The starting design is a 66-residue minibinder that lays its third helix and two loops against a bacterial two-component response regulator.

Target: MKKILCVDDEPGILKVVEVVFQLEGFEVHTALSGYEMFEKLQSLTPDIILLDVLMPGMDGFEVCQKLKAEKETEKIPVVMFSVRCDIKDVERATQAGACRHIPKPVGMDNLVQQIKEVLKEMEQES

Starting binder: RRLHFSGAFSEEEEEEINELLERFRRASPEDREEIVEYFAEKFDFGIESYYMLYGFLEYLVRRMDQ

A model of the two together, with the target as the first chain:
């Protein structure tokens, strides 16, 4: 069973993605901020992180940079999931170390498919 | 088939959501917008979540159909 950690400051979005990924057979964990995410990472090793960009305080680019700067978390694939999806945003996400940048609102089937593709790619690259 | 939400919603809420999904499946695009608004208000989703809720309900209907 794959573990996904979803990070977004909007509780409604977390509830949506939690239900979707539970129905897809994932063990789902959620965080309302980068701070809560880092607290959870002390005792949880997710297989993948779904990360919003527009969050107060520590935004998703900064969160991703911090994840990739730490040896314990640098290998966890990070997928950005954001309303901010122009070319500059995608470039900034890539520079921060994200492997995908998925626009909101994408269809939930498409979101699930892309998460599964990333997990499959990570298995093949190992 | 009927969906179960593993604690994300109460049993009463699950029953209502499954009834709403049947209405959503049969509804016109215009009526679907009204159902999304009702769902958002009933289950206390913020306005920032609205753009996700239509796609969420579409996903759930597809899961009912397998």
């Amino acid at each position: 069973m794959k573990k996904i950690l979803c990070v977004d400051d909007e509780p409604g979005i977390l509830k949506v993605v939690e239900v979707v990924f539970q129905l897809e057979g994932f063990e789902v964990h959620t965080a309302l901020s980068g701070y809560e995410m880092f607290e959870k990472l002390q005792s949880l090793t997710p297989d993948i992180i779904l990360l919003d960009v527009l969050m107060p305080g520590m935004d998703g680019f900064e969160v991703c940079q911090k994840l990739k700067a730490e040896k314990e978390t640098e290998k966890i694939p990070v997928v950005m999931f954001s309303v901010r999806c122009d070319i500059k945003d995608v470039e900034r996400a890539t520079q921060a170390g994200a492997c995908r940048h998925i626009p909101k609102p994408v269809g939930m089937d498409n979101l699930v498919q892309q998460i599964k593709e990333v997990l499959k790619e990570m298995e093949q690259e190992s | 088939r009927r969906l179960h939400f593993s604690g994300a919603f109460s049993e009463e809420e699950e029953e209502e959501i499954n009834e709403l999904l049947e209405r959503f499946r049969r509804a016109s695009p215009e009526d679907r917008e009204e159902i999304v608004e009702y769902f958002a208000e009933k289950f206390d989703f913020g306005i920032e979540s609205y753009y996700m809720l239509y796609g969420f309900l579409e996903y759930l209907v597809r899961r009912m159909d397998q």

From the loops, binder F5, F9 and F45 cover a target helix around K15, V16 and V19. From helix 3, Y51, M52, F56 and Y59 follow a mostly nonpolar strip running from the target's P105 to V20, while R62 and R63 form salt bridges with its D109 and E24.

Every structure and outcome here is a model's prediction, untested by experiment. Swaps are always in the binder, and the partners they touch are in the target. The starting design is the current lead until a mutant beats it.

## Mutant 1

Relative to the current lead, Y51F with Y59H makes a poorer predicted binder. F51 lets go of target K104 and P105. H59 hydrogen-bonds to E24 and D109 but loses tyrosine's bond to the V20 backbone, perhaps because it is shorter.

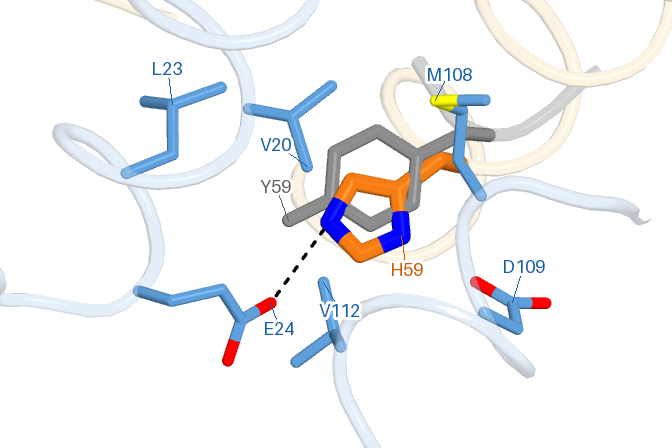
Y59H near target V20, E24, M108 and D109, with the old side chain gray, the new one orange and target residues blue. The close-ups each come from a single predicted structure, whose polar contacts are dashed; the text goes by what most predictions agree on, which may be fewer bonds.

## Mutant 2

With E48G, L53I, F56Y and R63E installed, the binder is expected to be far inferior. E63 replaces a salt bridge to target E24 with a likely repulsion. Y56 keeps its three valine partners but brings a hydroxyl into greasy surroundings. Positions 48 and 53 had little contact to lose.

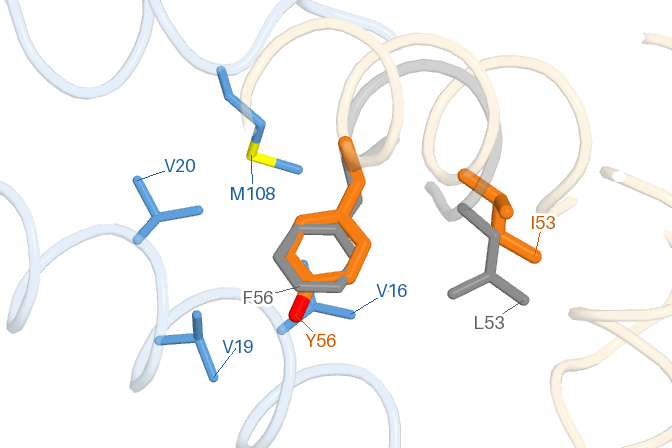
F56Y and L53I beside target V16, V19 and V20.

## Mutant 3

S6H, F9Q, S49W and Y51W yield a binder predicted to grip less firmly. H6 reaches target Q22, and W49 gains a hydrogen bond to E10 and broad packing. However, Q9 abandons K15 and V19, and W51 only grazes P105. These losses may outweigh the gains.

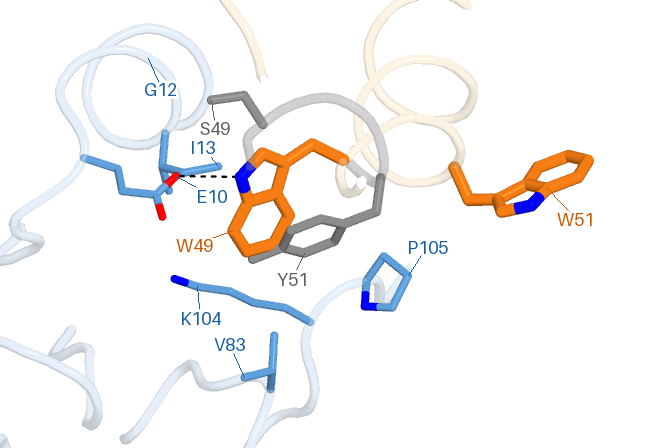
S49W and Y51W with target E10, I13, V83, K104 and P105.

## Mutant 4

F5Y with F56E makes a much poorer binder in the model, which finds no reliable placement for it. A plausible cause is the carboxylate replacing a ring that lay on target V16, V19 and V20, since burying charge is costly.

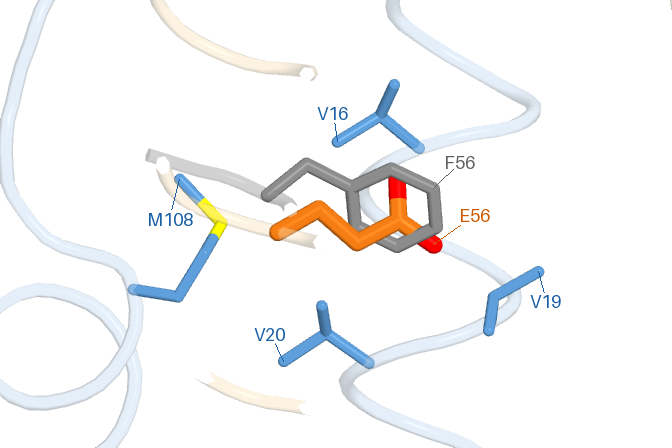
F56E and target V16, V19 and V20.

## Mutant 5

Carrying F9R, Y51Q, R62H and R63Q, the binder is predicted to be inferior. Both salt bridges go: H62 keeps a hydrogen bond to target D109, and Q63 hardly reaches E24. R9 leaves K15 and V19, while Q51 retains only P105.

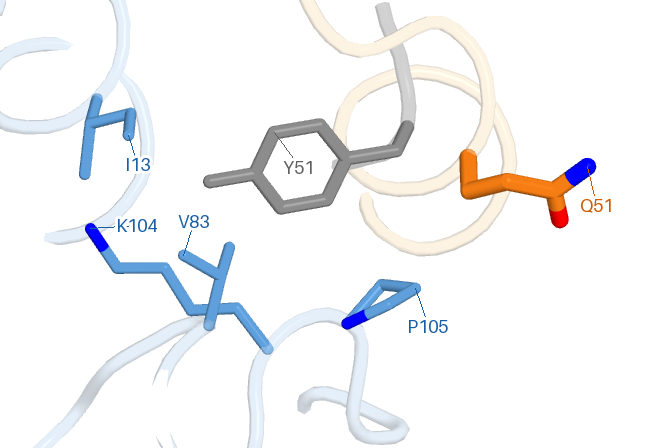
Y51Q near target K104 and P105.

## Mutant 6

E48A and F56A loosen the predicted grip. Position 48 skims target E10 either way, so the likelier cause is A56, whose methyl group cannot cover the valines as the ring did. Binder L53 picks up V16, but Y51 loses P105.

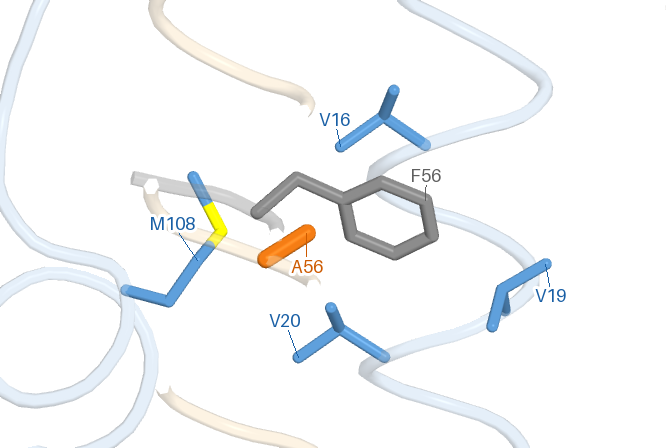
F56A facing target V16, V19 and V20.

## Mutant 7

S49N, M52S, L53P and Y59Q make a far poorer predicted binder, and the pose shifts. S52 gives up the target's I13, F81, P105 and M108, and Q59 keeps only M108. Proline, which lacks a backbone NH, may also distort helix 3.

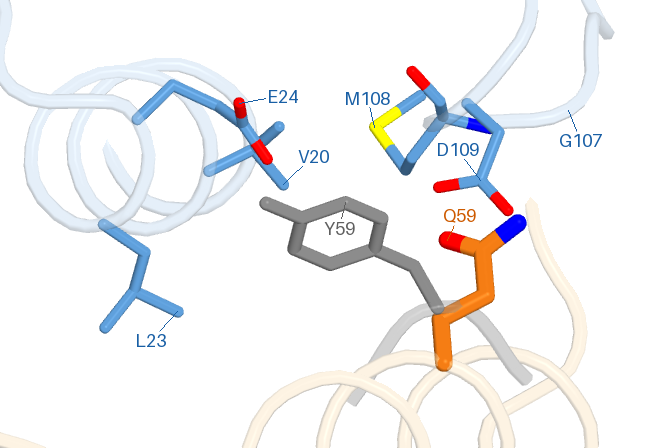
Y59Q with target V20, E24 and M108.

## Mutant 8

With F9E and Y51W, the binder comes out inferior in the model. E9 holds no stable contact, even with positively charged target K15 available, suggesting this spot prefers a ring's flat surface. W51 keeps P105 but not K104.

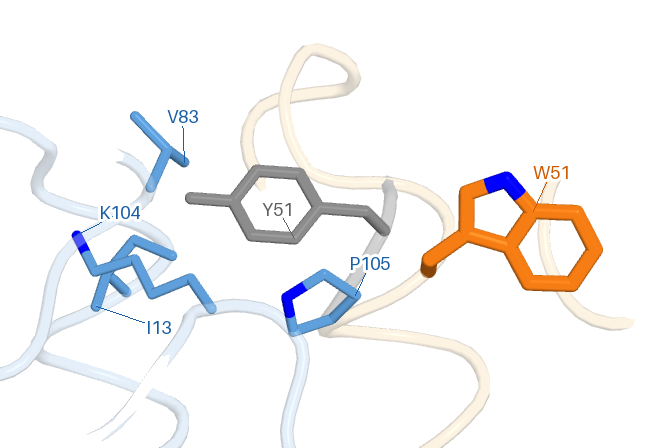
Y51W beside target K104 and P105.

## Mutant 9

E48R and F56Y yield a binder expected to grip much less firmly. Position 48 loses only a glancing touch on target E10, and Y56 meets the same valines as before. The contacts don't explain the drop, though an unpaired, buried hydroxyl could.

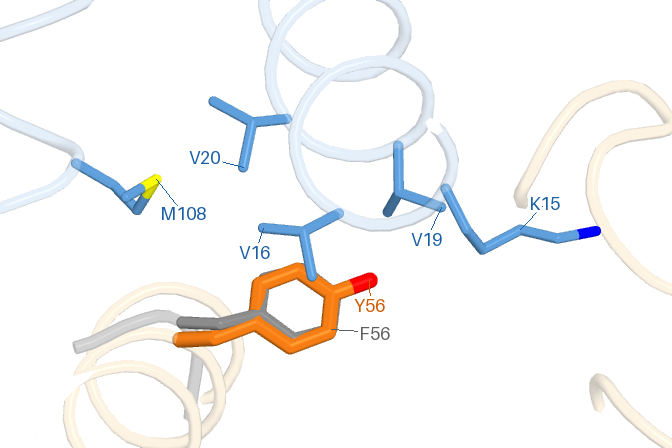
F56Y against target V16, V19 and V20.

## Mutant 10

F9Y with M52Y makes a roughly equivalent predicted binder, and the current lead stays. Y9 preserves the packing on target K15 and V19. Y52 still lies on I13, F81 and M108, and hydrogen-bonds to the I13 backbone. Both sites appear to accept tyrosine.

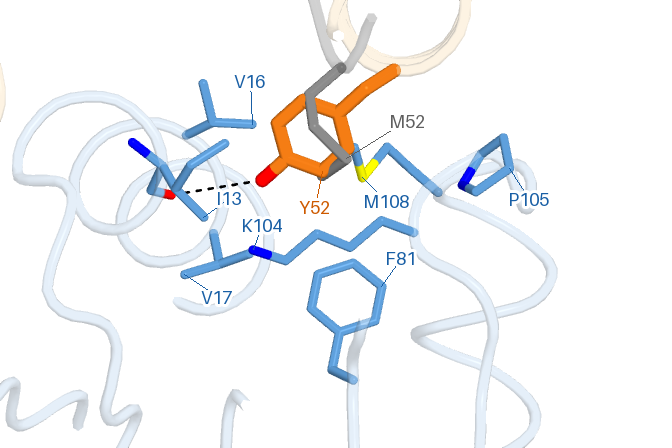
M52Y among target I13, V16, F81, K104 and M108.

## Mutant 11

With F9M, F45T, E48G and F56T in place, the binder should be inferior, by the model's estimate. Three aromatic rings disappear together. M9 only brushes the target, T45 keeps just G12, and T56 just V16. A new salt bridge from binder E13 to target K15 apparently cannot compensate.

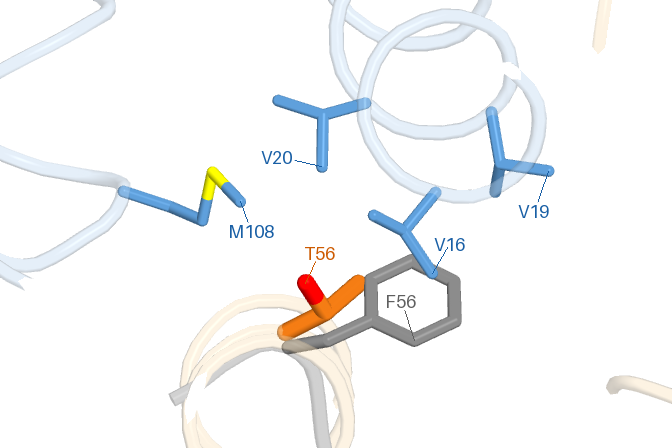
F56T near target V16, V19 and V20.

## Mutant 12

A8M and F56L yield a binder predicted to grip more firmly, and it becomes the current lead. Where alanine scarcely reached the target, M8 lies across E18, V19 and Q22. L56 gives up V20 but keeps V16 and V19, offering a smaller, still nonpolar surface. The added loop packing may drive the gain, though neither swap is tried alone.

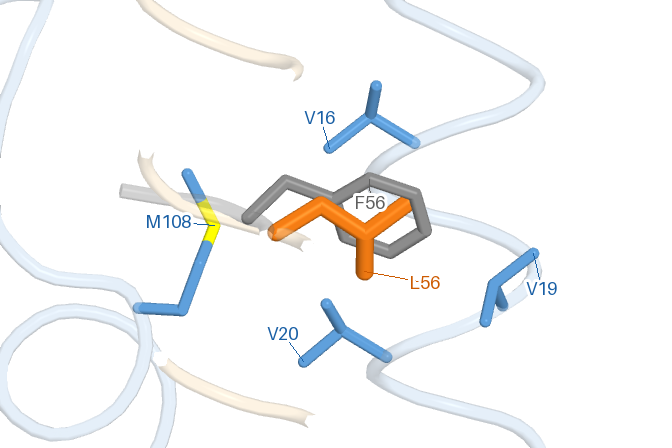
F56L beside target V16, V19 and V20.

## Mutant 13

Relative to the current lead, M8L, S49M, G55N and R63K make a better predicted binder, so all four carry forward. L8 keeps methionine's partners and adds a backbone hydrogen bond to target K15. M49 extends from G12 onto I13, and N55 bonds to the V106 backbone, which glycine did not. K63 drops L23 but preserves the E24 salt bridge. Any of these could contribute.

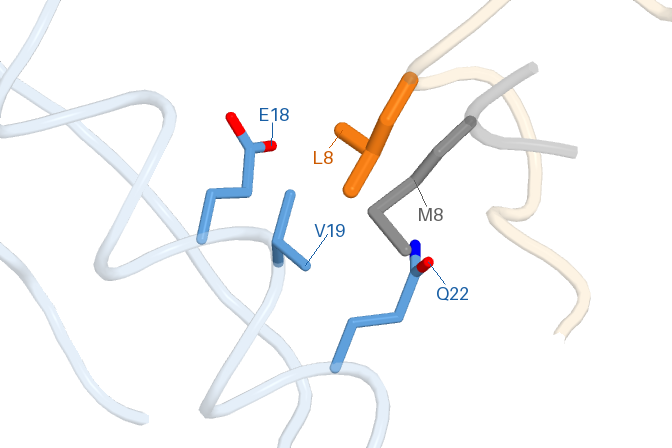
M8L with target E18, V19 and Q22.

## Mutant 14

With F45M and L60Y, the binder is expected to be far inferior, and no trustworthy pose emerges. F45 had covered target G12 and K15, while L60 just skirted V19 and L23. Losing the flat ring or crowding in a tyrosine could be responsible.

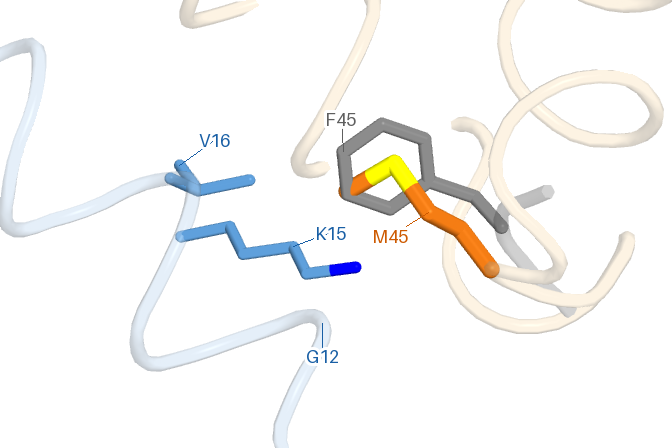
F45M near target G12, K15 and V16.

## Mutant 15

L8V and M49Q weaken the predicted grip. The shorter V8 holds only target V19, losing E18, Q22 and the bond to K15. The more polar Q49 keeps I13 but leaves G12. Both positions seem to benefit from nonpolar reach.

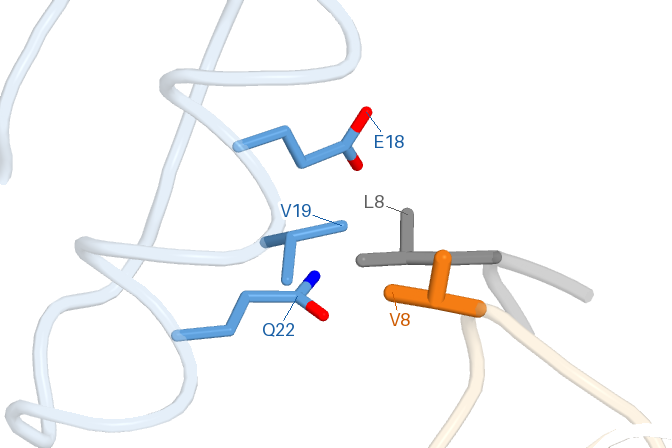
L8V facing target E18, V19 and Q22.

## Mutant 16

F9Y, F45V, Y51F and R62Q make a much poorer predicted binder. Y9 still touches target V19, and F51 still touches P105. The clearer losses are V45, which hardly covers G12 and K15, and Q62, which has no charge to pair with D109.

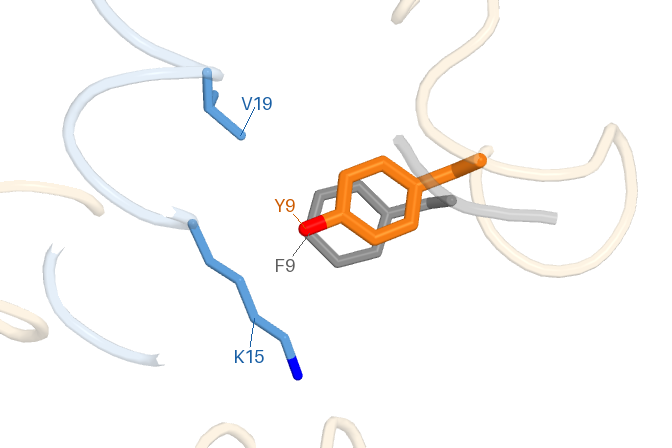
F9Y beside target K15 and V19.

## Mutant 17

With F5I, L8F, F9L and Y59F installed, the model rates the binder far inferior. F59 packs widely but, lacking the hydroxyl, loses its hydrogen bonds to target E24 and the V20 backbone. F8 also packs well, yet I5 drops L23, L9 disengages, and binder F45 loses G12 and K15.

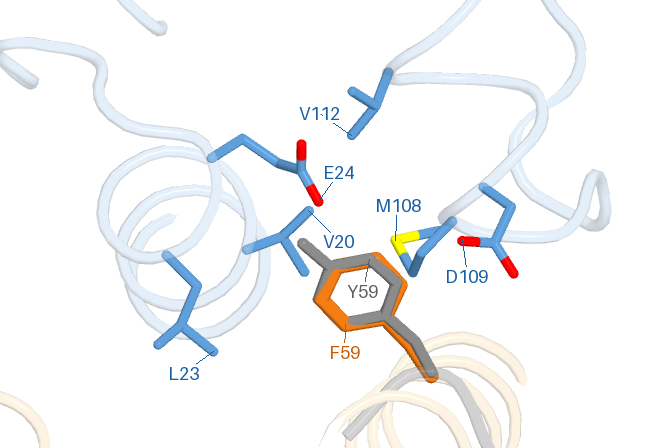
Y59F among target V20, L23, E24, M108 and D109.

## Mutant 18

H4I, M52S, N55M and R62H yield a binder predicted to grip less firmly. S52 looks too small for the target's hydrophobic patch around I13 and F81. M55 trades a hydrogen bond for packing on P105 and V106, H62 reduces a salt bridge to a hydrogen bond, and position 4 stays peripheral.

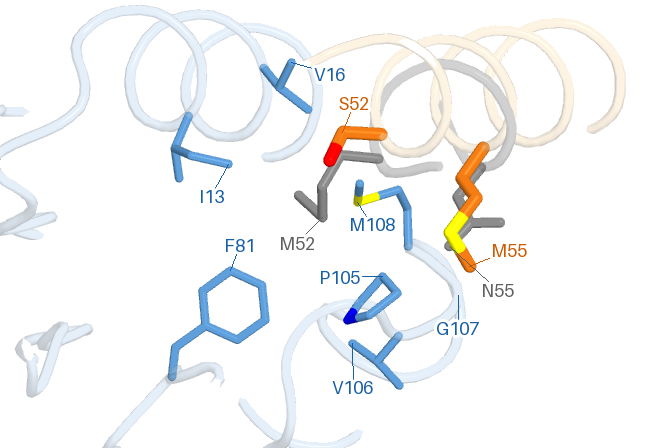
M52S and N55M with target I13, F81, P105, V106 and M108.

## Mutant 19

F5L, F9K, L53I and R62Q make a far poorer predicted binder. L5 only grazes target V19, while K9, I53 and Q62 hold no lasting contacts. Binder L8 also slips off E18 and Q22, suggesting that the two rings had supported the whole loop.

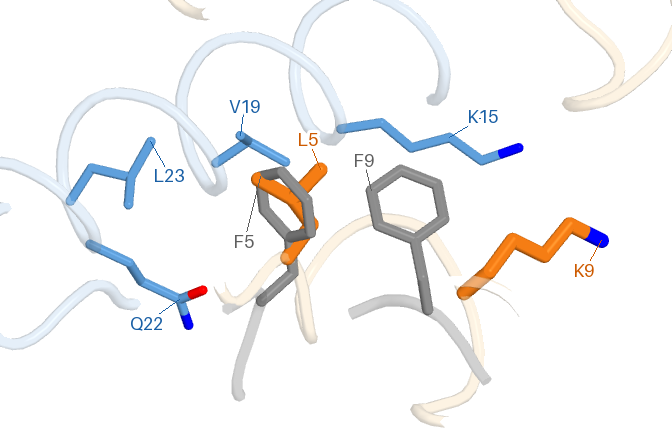
F5L and F9K near target K15, V19, Q22 and L23.

## What this target wants

The best design is mutant 13, which differs from the start by A8L, S49M, G55N, F56L and R63K. It is predicted to bind better than the start, with a confidently modelled interface.

Final binder: RRLHFSGLFSEEEEEEINELLERFRRASPEDREEIVEYFAEKFDFGIEMYYMLYNLLEYLVRKMDQ

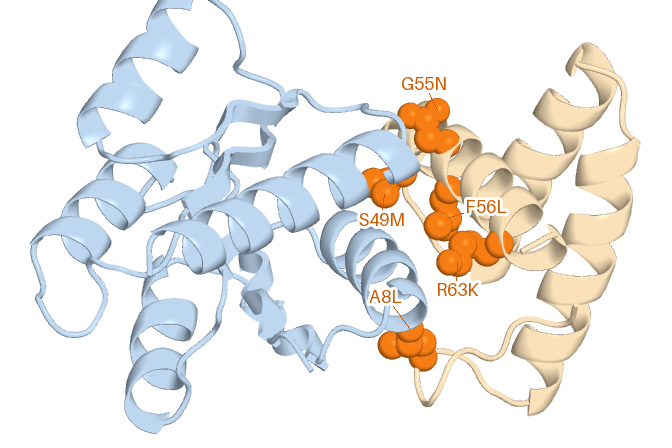
The final complex, with the target pale blue, the binder pale orange and side chains that differ from the start as orange spheres.

Because the swaps came in groups, preferences at single positions are inferences. In the binder's loops, the predictions favor aromatic rings at 5, 9 and 45 and a leucine or methionine at 8, together covering the target helix from G12 to L23.

Along helix 3, they favor methionine at 49 against target G12 and I13, tyrosine at 51 on P105, a large side chain such as methionine or tyrosine at 52, and leucine at 56 against V16. The polar partners are N55 for the target's V106 backbone, Y59 for V20 and E24, and positive charges at 62 and 63 for D109 and E24.

The predictions disfavor polar, charged or tiny side chains at 56, serine at 52, proline within helix 3, and stripping away the loop rings, the Y59 hydroxyl or the two salt bridges.